# An antibody Fv against a periplasmic divalent cation tolerance protein

The target is the periplasmic divalent cation tolerance protein from Synechococcales: MTGSIDQEQQLLTIHTTVANLDDARQLARRVVAGRLAACAQLQPIDSLYFWKGELVEEQEIRISFKTSRGQQPALMELIREAHPYELPEISTTPLQDVDPAYRRWLIEQVQPSGAPAPAQEPKKEPEQEPKSPWQSDPIAER

The starting Fv, numbered sequentially along each chain: VH: EVKLLESGPGLVAPSESLSITCTISGFQLSYSFISWIRQPPGKGLEWLGVIYPNGFTDFNSLFKSRLSITRDNSKSQVFLEMDSLQTDDTAMYYCAKETMRIGIEYWGQGTSVTVSS VL: EIVMTQSPKFMSTSIGDRVNITCKATQNIEASVTWYQQKPGQSPQALIFLAKRRVTGVPARFTGSGSGTDFTLTINNVKSEDLADYFCLQAYDVPDTFGSGTKLEIK

The predicted pose of the binder on its target:
């Protein structure tokens, strides 16, 4: 790989939209379990657009995957390969000015690393608590 | 056309190791979830494990201590290794490709493994 | 680990009948069930995914229902080619787990 490690560790969000929550949750669970993204955020949306001459209003689920550029080719291809839409939205947005602790956590989730991160303030508990860098322990109340 | 083909030893002696190769074509292995499933004669399906695009693996806990799944992306091959075989490990062994829409969707034809002295 | 309890183990039916095969999960798995058909001597093939959706090419007489913990595969107007073993699979959480299977025989 001629690209720098910094390029592969650049963070981004990959976006797609699916028709309903069951599709969104299935895709999100498998992507995160497969370490292709550190997290998936699901948002109900209303979409308005013209399709075959008609103004269409649809309720959809927008999925935002937080991941690294190193995972982008595999994740985008997997989304495209299995997407239920004929013409799916699949796009990316780079993440800039990312908090250092969040950046470290995100990269650790998506890369197979032989060495665990050094001990730090509480944010890398695997299964005993939420692994969210936003919420060291508030997930216990969810 | 998505294809998977398993190749294994056929007969294995008790306490020995099993090595099965899954050769794939029609898709990029480096972007794929590949699962291994087995089926003892006349019985149901047992999920063994999965290898993800980034090389991570997950295993059925009953088999985790003696299973290994690896791959060679340049040869389009996935490898299942299992240690300490006993007669109840006799089964048809399948590799399969997952898709995000359906799950485990494309199956190889399977390779039969008999564990016998 | 999520256990899928499938019933019945065996079913003998006549052409034209309606058949129900059930799977019950030990916890809420939403709609994360795939149903498979395995004809004699063949690898499994997916019939229904996300509990209710037919895979392209699967005849309309195969339908799926349920969510949460209770799931049903229904075969309407059974035909001779439906002689097979049928399995449910949950892939909600690792490890993936199959139901024990249902052997469908045609009288």
């Amino acid at each position: 790989m001629t690209g720098s490690i910094d390029q592969e560790q650049q963070l981004l969000t990959i976006h797609t939209t699916v028709a309903n929550l069951d599709d969104a949750r299935q895709l999100a669970r498998r992507v995160v379990a497969g370490r292709l993204a550190a997290c998936a955020q699901l948002q109900p949306i209303d979409s308005l657009y013209f399709w075959k001459g008609e103004l269409v209003e649809e309720q959809e689920i927008r999925i935002s995957f937080k991941t690294s550029r190193g995972q982008q080719p595999a994740l985008m291809e997997l989304i495209r390969e299995a997407h239920p839409y004929e013409l799916p939205e699949i796009s990316t947005t780079p993440l800039q000015d990312v908090d250092p602790a969040y950046r470290r956590w995100l990269i650790e989730q998506v890369q197979p690393s032989g060495a665990p991160a050094p001990a730090q303030e509480p944010k890398k508990e695997p299964e005993q608590e939420p692994k969210s860098p936003w919420q060291s322990d508030p997930i216990a109340e969810r | 056309e998505v294809k998977l083909l398993e190749s294994g030893p056929g007969l294995v002696a008790p306490s020995e190791s099993l090595s099965i190769t899954c050769t794939i074509s029609g898709f990029q292995l480096s972007y794929s979830f590949i699962s291994w499933i087995r089926q003892p004669p006349g019985k149901g399906l047992e999920w063994l494990g999965v290898i993800y695009p980034n090389g991570f693996t997950d295993f059925n806990s009953l088999f985790k201590s003696r299973l290994s799944i690896t791959r060679d992306n340049s040869k389009s091959q996935v490898f299942l290794e299992m240690d300490s075989l006993q007669t109840d490990d006799t089964a048809m062994y399948y590799c399969a490709k997952e898709t995000m829409r359906i799950g485990i969707e494309y199956w190889g034809q399977g390779t039969s493994v008999t564990v016998s002295s | 680990e999520i256990v899928m309890t499938q019933s019945p183990k065996f079913m003998s039916t006549s052409i034209g009948d309606r058949v129900n095969i059930t799977c019950k999960a030990t916890q809420n798995i939403e709609a994360s069930v795939t149903w498979y058909q395995q004809k004699p001597g063949q690898s499994p093939q997916a019939l229904i995914f996300l509990a209710k959706r037919r895979v392209t090419g699967v005849p309309a007489r195969f339908t799926g229902s349920g969510s949460g913990t209770d799931f049903t595969l229904t075969i309407n107007n059974v035909k001779s080619e439906d002689l097979a073993d049928y399995f449910c699979l949950q892939a909600y959480d690792v490890p993936d787990t199959f139901g024990s299977g249902t052997k469908l025989e045609i009288k």

All structures, and every verdict on whether a mutation helps, harms or preserves binding, are computed rather than measured.

## CDR-H3, CDR-H1 and the target's helices

The first mutant combines VH M100L and VH R101N in CDR-H3, and it scores above the starting design. Leucine keeps methionine's backbone hydrogen bond to target Q26 and its packing against L27, R30 and L78, while trading A82 for V31 and I79. Asparagine still touches target A82, but gives up arginine's contact with P84 and its backbone bond to Q26. A branched side chain may fit these hydrophobic helix faces better, although neither mutation is tested alone. The pair becomes the running best.

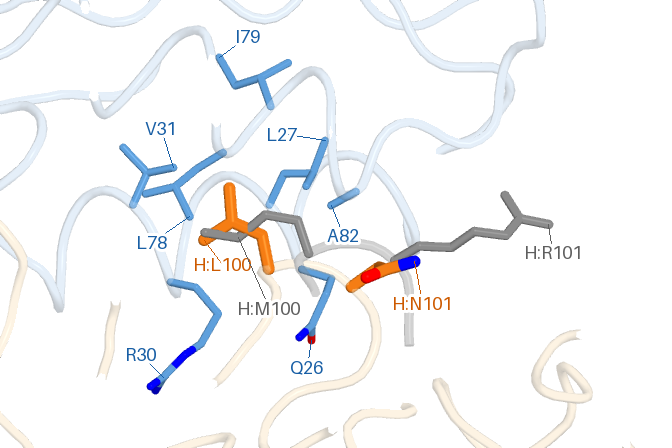
VH M100L and VH R101N, old side chains in gray and new in orange, with target Q26, L27, R30, V31, L78, I79 and A82 in blue. The close-ups each come from a single predicted structure, whose polar contacts are dashed; only those that persist from model to model count as bonds in the text.

VH F33Y, in CDR-H1, is predicted to strengthen binding. The ring still lies against target R30, G34, L36 and L78, and tyrosine adds a hydrogen bond to the R30 backbone. Nearby, VH N54 gains a bond to the target's G34 backbone and packs against R35 and L36. The likely benefit is a polar anchor added without sacrificing packing, and the mutation is carried forward.

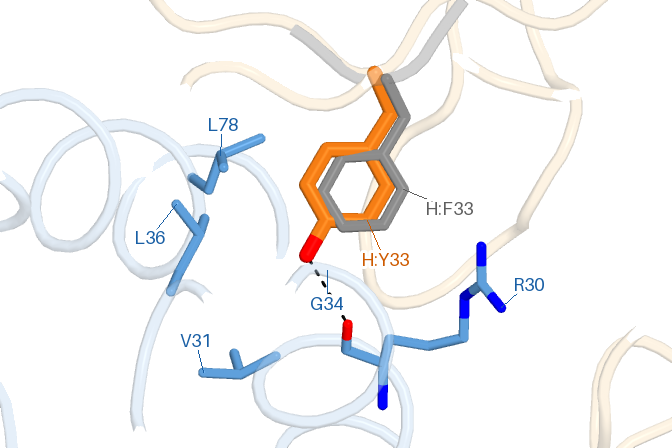
VH F33Y beside target R30, V31, G34, L36 and L78.

## CDR-H2 and CDR-L3

With VH Y52H, in CDR-H2, the design ranks far lower than the running best. Tyrosine covers target A33 and G34 at a helix end and hydrogen-bonds to the A33 backbone. Histidine is shorter and more polar, so it may manage neither job, but the mutant has no reliable pose in which to check.

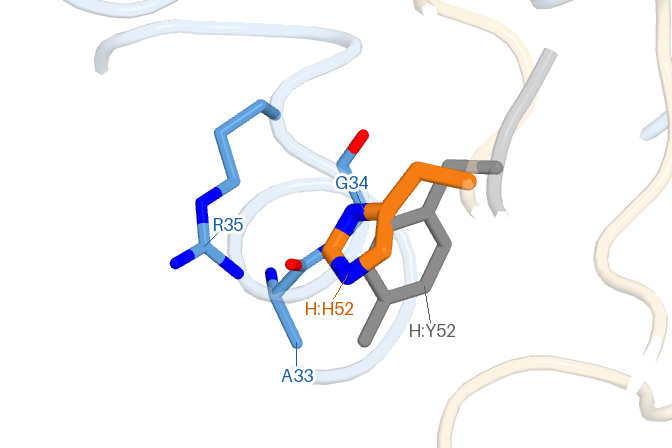
VH Y52H laid onto the earlier pose, near target A33, G34 and R35.

VL Y92R, in CDR-L3, leaves predicted affinity about the same. Tyrosine packs against target R29 and hydrogen-bonds to it. Arginine keeps the packing but loses the bond and brings like charges together, while VH N54 slips off target L36. The contacts do not explain why this costs so little. The running best keeps its tyrosine.

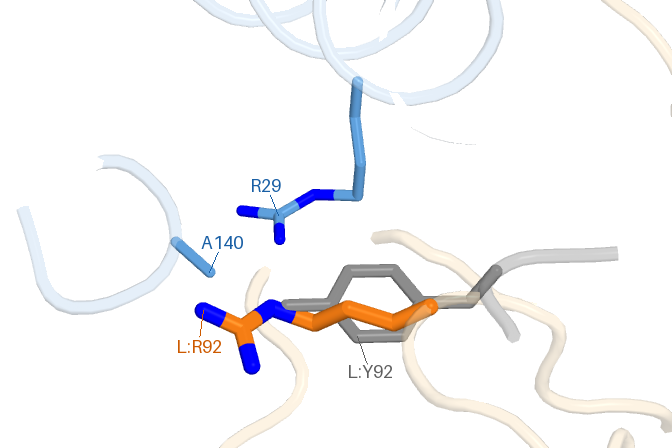
VL Y92R with target R29 and A140.

Pairing VH P53M with VH N54Q in CDR-H2 is predicted to weaken binding. Methionine touches target L36 and A74, as proline does. Asparagine, however, bonds to the target backbone at G34, R35 and V110, and the longer glutamine bonds to Q71 instead. Small gains elsewhere come with losses, including the salt bridge from VH D58 to target R35. The missing backbone bonds are a plausible cause, though removing proline could also loosen the loop. Neither mutation is kept.

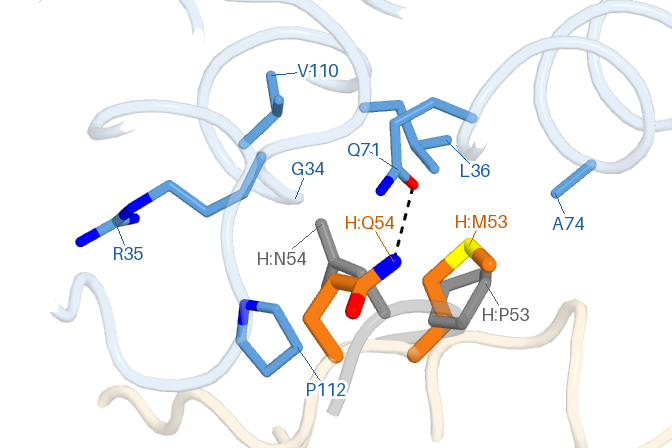
VH P53M and VH N54Q among target G34, R35, L36, Q71, A74, V110 and P112.

## CDR-H1 at position 31

The VH Y31L mutant scores level with the running best. Leucine rests on the same helical patch as tyrosine, target P73, A74 and E77, although VH Y33 loses its packing against target R30. An aromatic ring seems unnecessary here, but with no gain the tyrosine stays.

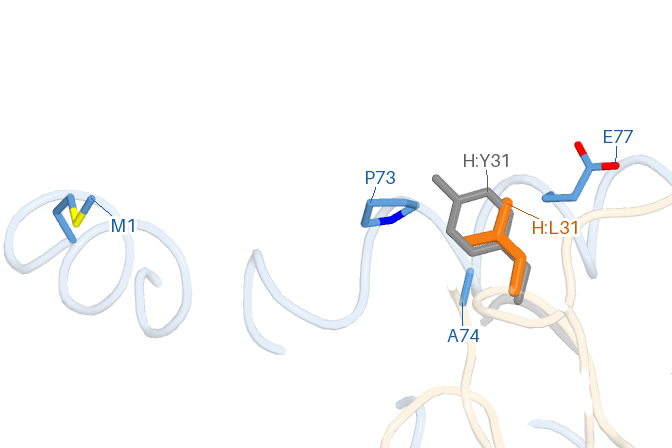
VH Y31L near target P73, A74 and E77.

VH Y31D is expected to be a far weaker binder, and no dependable pose emerges. Aspartate offers little nonpolar surface to target P73 and A74 and would put a negative charge near E77. Together with the leucine result, this suggests that the patch prefers an uncharged side chain large enough to cover it.

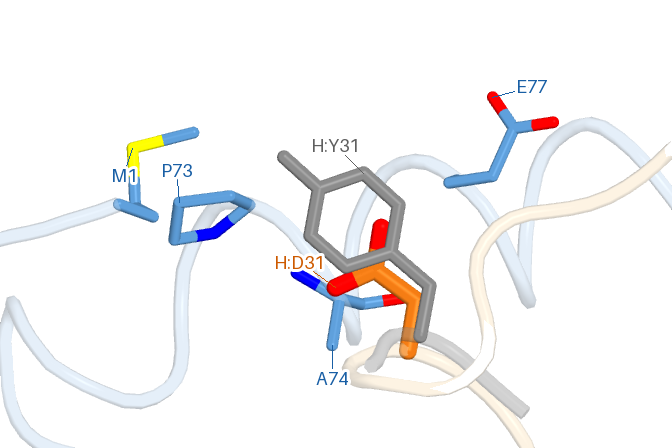
VH Y31D laid onto the earlier pose, near target P73, A74 and E77.

## CDR-H2 and its neighbouring loops

A mutant carrying VH N54K and VL Y92T ranks lower than the running best. Lysine abandons asparagine's backbone bonds to target G34, R35 and V110 and reaches the G70 backbone instead. Threonine touches target R29 but lacks tyrosine's hydrogen bond. The pose shifts: VH T99 and VL S32 gain hydrogen bonds, while VH L100 loses its bond to target Q26. Since VL position 92 tolerates arginine, suspicion falls more on VH N54K, though this pair cannot prove it.

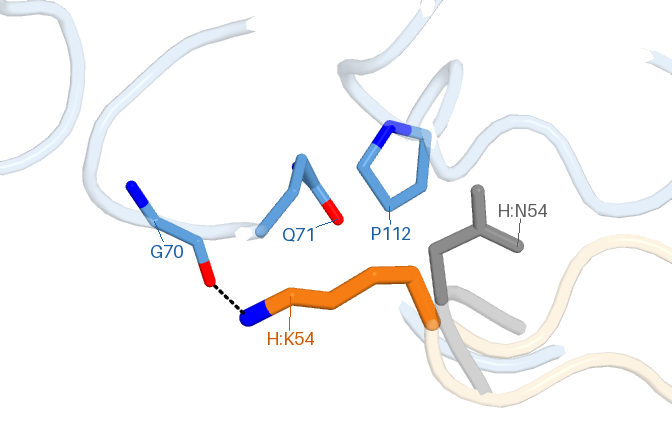
VH N54K near target G70, Q71 and P112, with the old binder laid onto the new pose.

For VH F56Y with VH T99L, predicted affinity is far lower. In the running best, the CDR-H2 phenylalanine lies against target R35 and the stretch from Q109 to P112, while the CDR-H3 threonine touches target E81. Either an added hydroxyl or a bulkier, nonpolar neighbour for the glutamate could be disruptive. The mutant's pose is too uncertain to tell which.

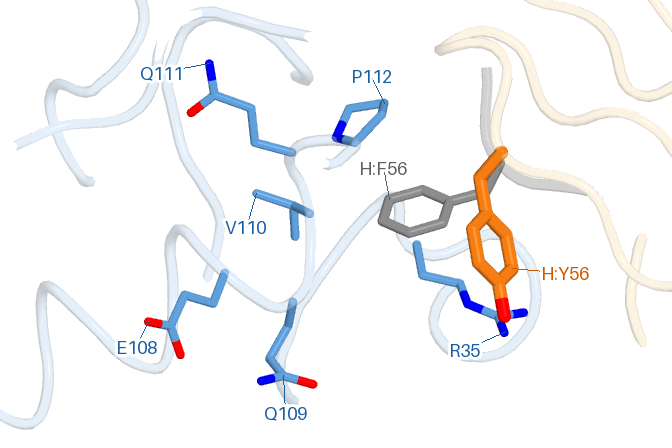
VH F56Y laid onto the earlier pose, beside target R35 and E108 through P112.

Back in CDR-H1, VH Y33D scores far below the running best and cannot be placed reliably on the target. Aspartate lacks the ring that covers target L36 and L78 and is probably too short to reproduce tyrosine's bond to the R30 backbone. Both aromatic residues pack here, so a small charged group likely fits poorly.

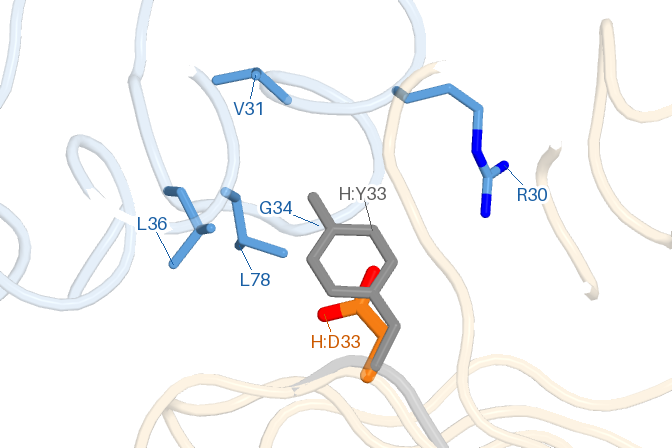
VH Y33D laid onto the earlier pose, near target R30, G34, L36 and L78.

Together, VH G55D, VH F56Y and VL A91I are predicted to strengthen binding. Tyrosine keeps the packing against target R35 and P112, moves off Q109 and V110, reaches S113 and hydrogen-bonds to the Q111 backbone. Aspartate only brushes target S113, where glycine had no steady contact. In CDR-L3, isoleucine packs against target Q26 and R30, whereas alanine merely grazed R30. VH N54 and VH L100 gain backbone bonds to target S113 and R30 respectively, while VH Y33 and VH Y52 lose some packing.

The credit cannot be divided, and all three mutations enter the running best. Because VH F56Y is tolerated here, VH T99L becomes the likelier cause of the earlier drop.

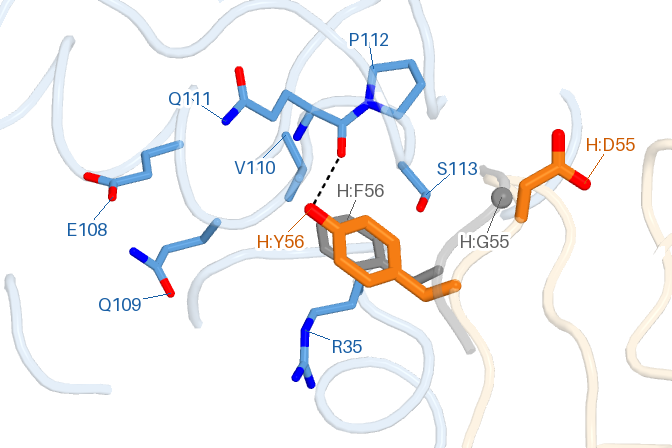
VH G55D and VH F56Y beside target R35 and E108 through S113.

## The edges of the interface

On this background, VH Y31L with VH I34V ranks about the same as the running best. Leucine again covers target P73, A74 and E77, and neither isoleucine nor valine at VH position 34 steadily touches the target. The pose shifts, bringing VH Y52 against target A33 and giving VH D55 a backbone bond to target S113. These extra contacts bring no clear gain, and the pair is not kept.

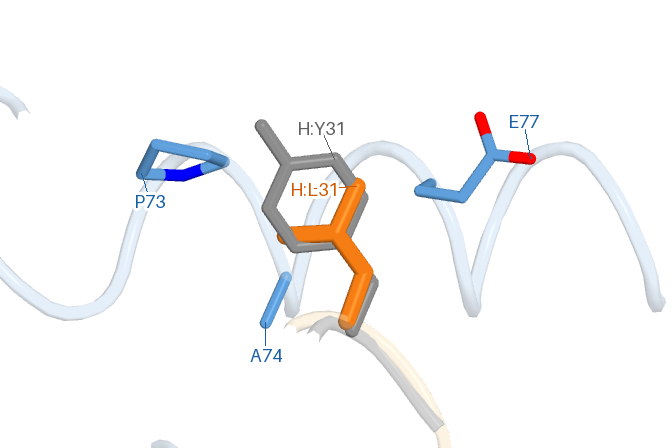
VH Y31L against target P73, A74 and E77.

Combining VH Y31L with VL D93G also leaves predicted binding essentially unchanged. Leucine preserves the familiar packing. Glycine removes the CDR-L3 salt bridge to target R29, and VL Y92 loses its backbone bond to that residue. VL E30 forms a salt bridge with R29 instead, which may compensate. The running best stands.

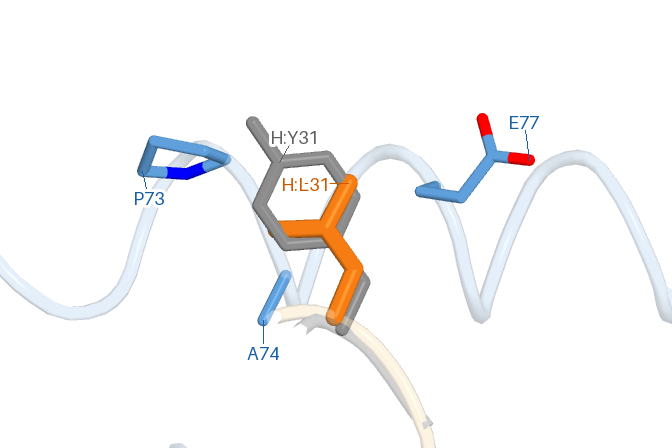
VH Y31L with target P73, A74 and E77.

## CDR-H3 and the surrounding polar contacts

The mutant with VH N101H, VL S32K and VL R53Y is expected to be a far weaker binder. In the running best, VH N101 touches target A82 and again makes a backbone bond to Q26. VL S32, in CDR-L1, also bonds to target Q26, and VL R53, in CDR-L2, forms a salt bridge with target D23. Histidine and lysine could crowd Q26, and tyrosine cannot supply the lost charge. With no trustworthy pose, these remain guesses.

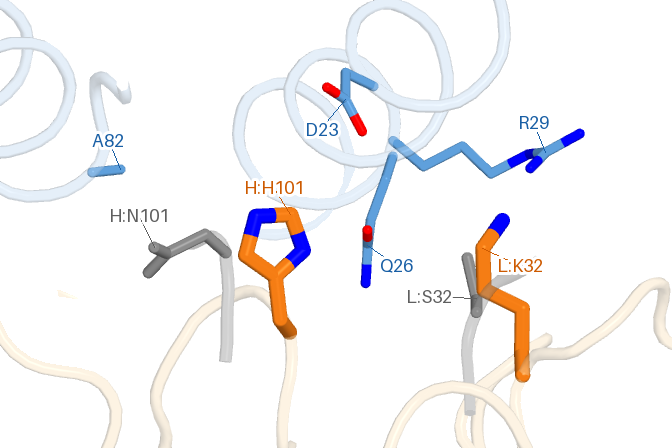
VH N101H and VL S32K laid onto the earlier pose, near target D23, Q26, R29 and A82.

VH P53Y, VH E98Y and VL L50H together score far below the running best, with no well-defined pose. They replace a compact proline against target L36 and A74, a glutamate paired with target R30, and a leucine against target D23 and Q26. Added bulk and the lost salt bridge are both plausible causes, but no mutation is isolated.

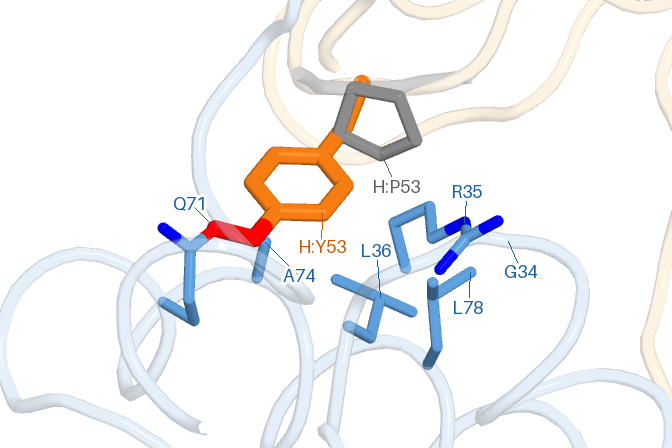
VH P53Y laid onto the earlier pose, near target G34, L36, A74 and L78.

Predicted affinity is far lower for VH K97R with VH L100E and VL E30Q, and the pose is again unresolved. Arginine could in principle keep lysine's salt bridge to target E81, while glutamine gives up glutamate's ionic pairing with target R25. The leading suspect is VH L100E, which would push a charge among target L27, V31, L78 and A82, though the other two may contribute.

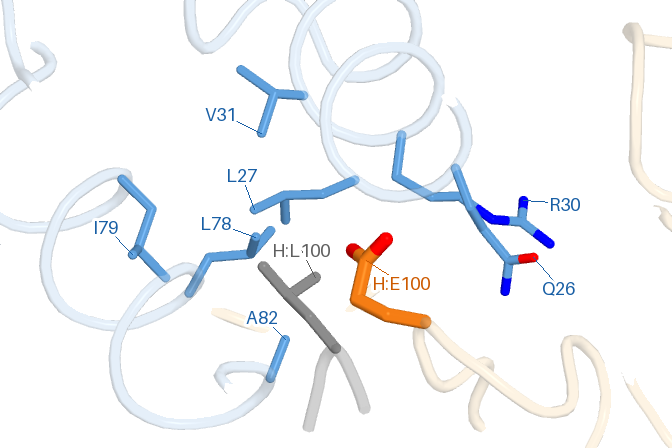
VH L100E laid onto the earlier pose, among target L27, R30, V31, L78 and A82.

## The whole interface

The overall best design carries VH F33Y, VH G55D, VH F56Y, VH M100L, VH R101N and VL A91I. It ranks far higher than the start, and its interface is predicted with confidence.

Its sequence is: VH: EVKLLESGPGLVAPSESLSITCTISGFQLSYSYISWIRQPPGKGLEWLGVIYPNDYTDFNSLFKSRLSITRDNSKSQVFLEMDSLQTDDTAMYYCAKETLNIGIEYWGQGTSVTVSS VL: EIVMTQSPKFMSTSIGDRVNITCKATQNIEASVTWYQQKPGQSPQALIFLAKRRVTGVPARFTGSGSGTDFTLTINNVKSEDLADYFCLQIYDVPDTFGSGTKLEIK

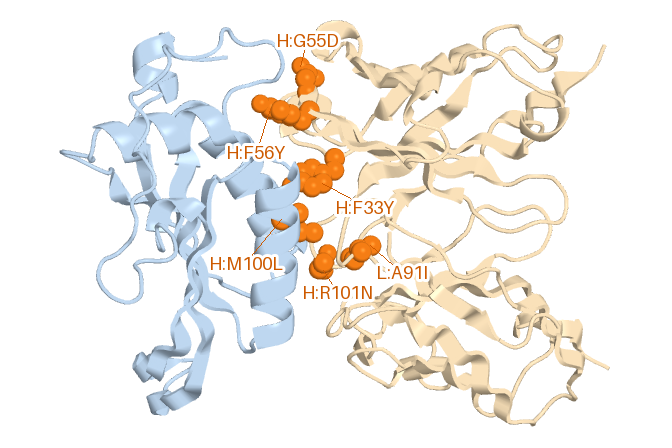
The final complex, with the target in pale blue, the binder in pale orange and side chains that differ from the start as orange spheres.

At the centre, the predictions favor a hydrophobic side chain such as leucine at VH 100, set among target L27, V31, L78 and A82. They favor tyrosine at VH 33, where it both packs and bonds to the target's R30 backbone. In CDR-H2 they favor tyrosine at VH 52 over target G34, a short amide at VH 54 for the target backbone, and an aromatic ring at VH 56 against target R35 and P112. Isoleucine at VL 91, asparagine at VH 101 and aspartate at VH 55 fit, though each is supported only in combination.

Around this core, the best model pairs VH K97 with target E81, VH E98 with target R30, VL R53 with target D23 and VL E30 with target R25. These salt bridges look worth keeping, although none is tested alone. There is more freedom at VH 31, which accepts tyrosine or leucine, and at VL 92 and VL 93 beside target R29.

The predictions argue most directly against aspartate at VH 31 or VH 33 and histidine at VH 52. Less certainly, because these come with other mutations, they discourage a charge at VH 100, longer side chains at VH 54, and added bulk at VH 53 or VH 99.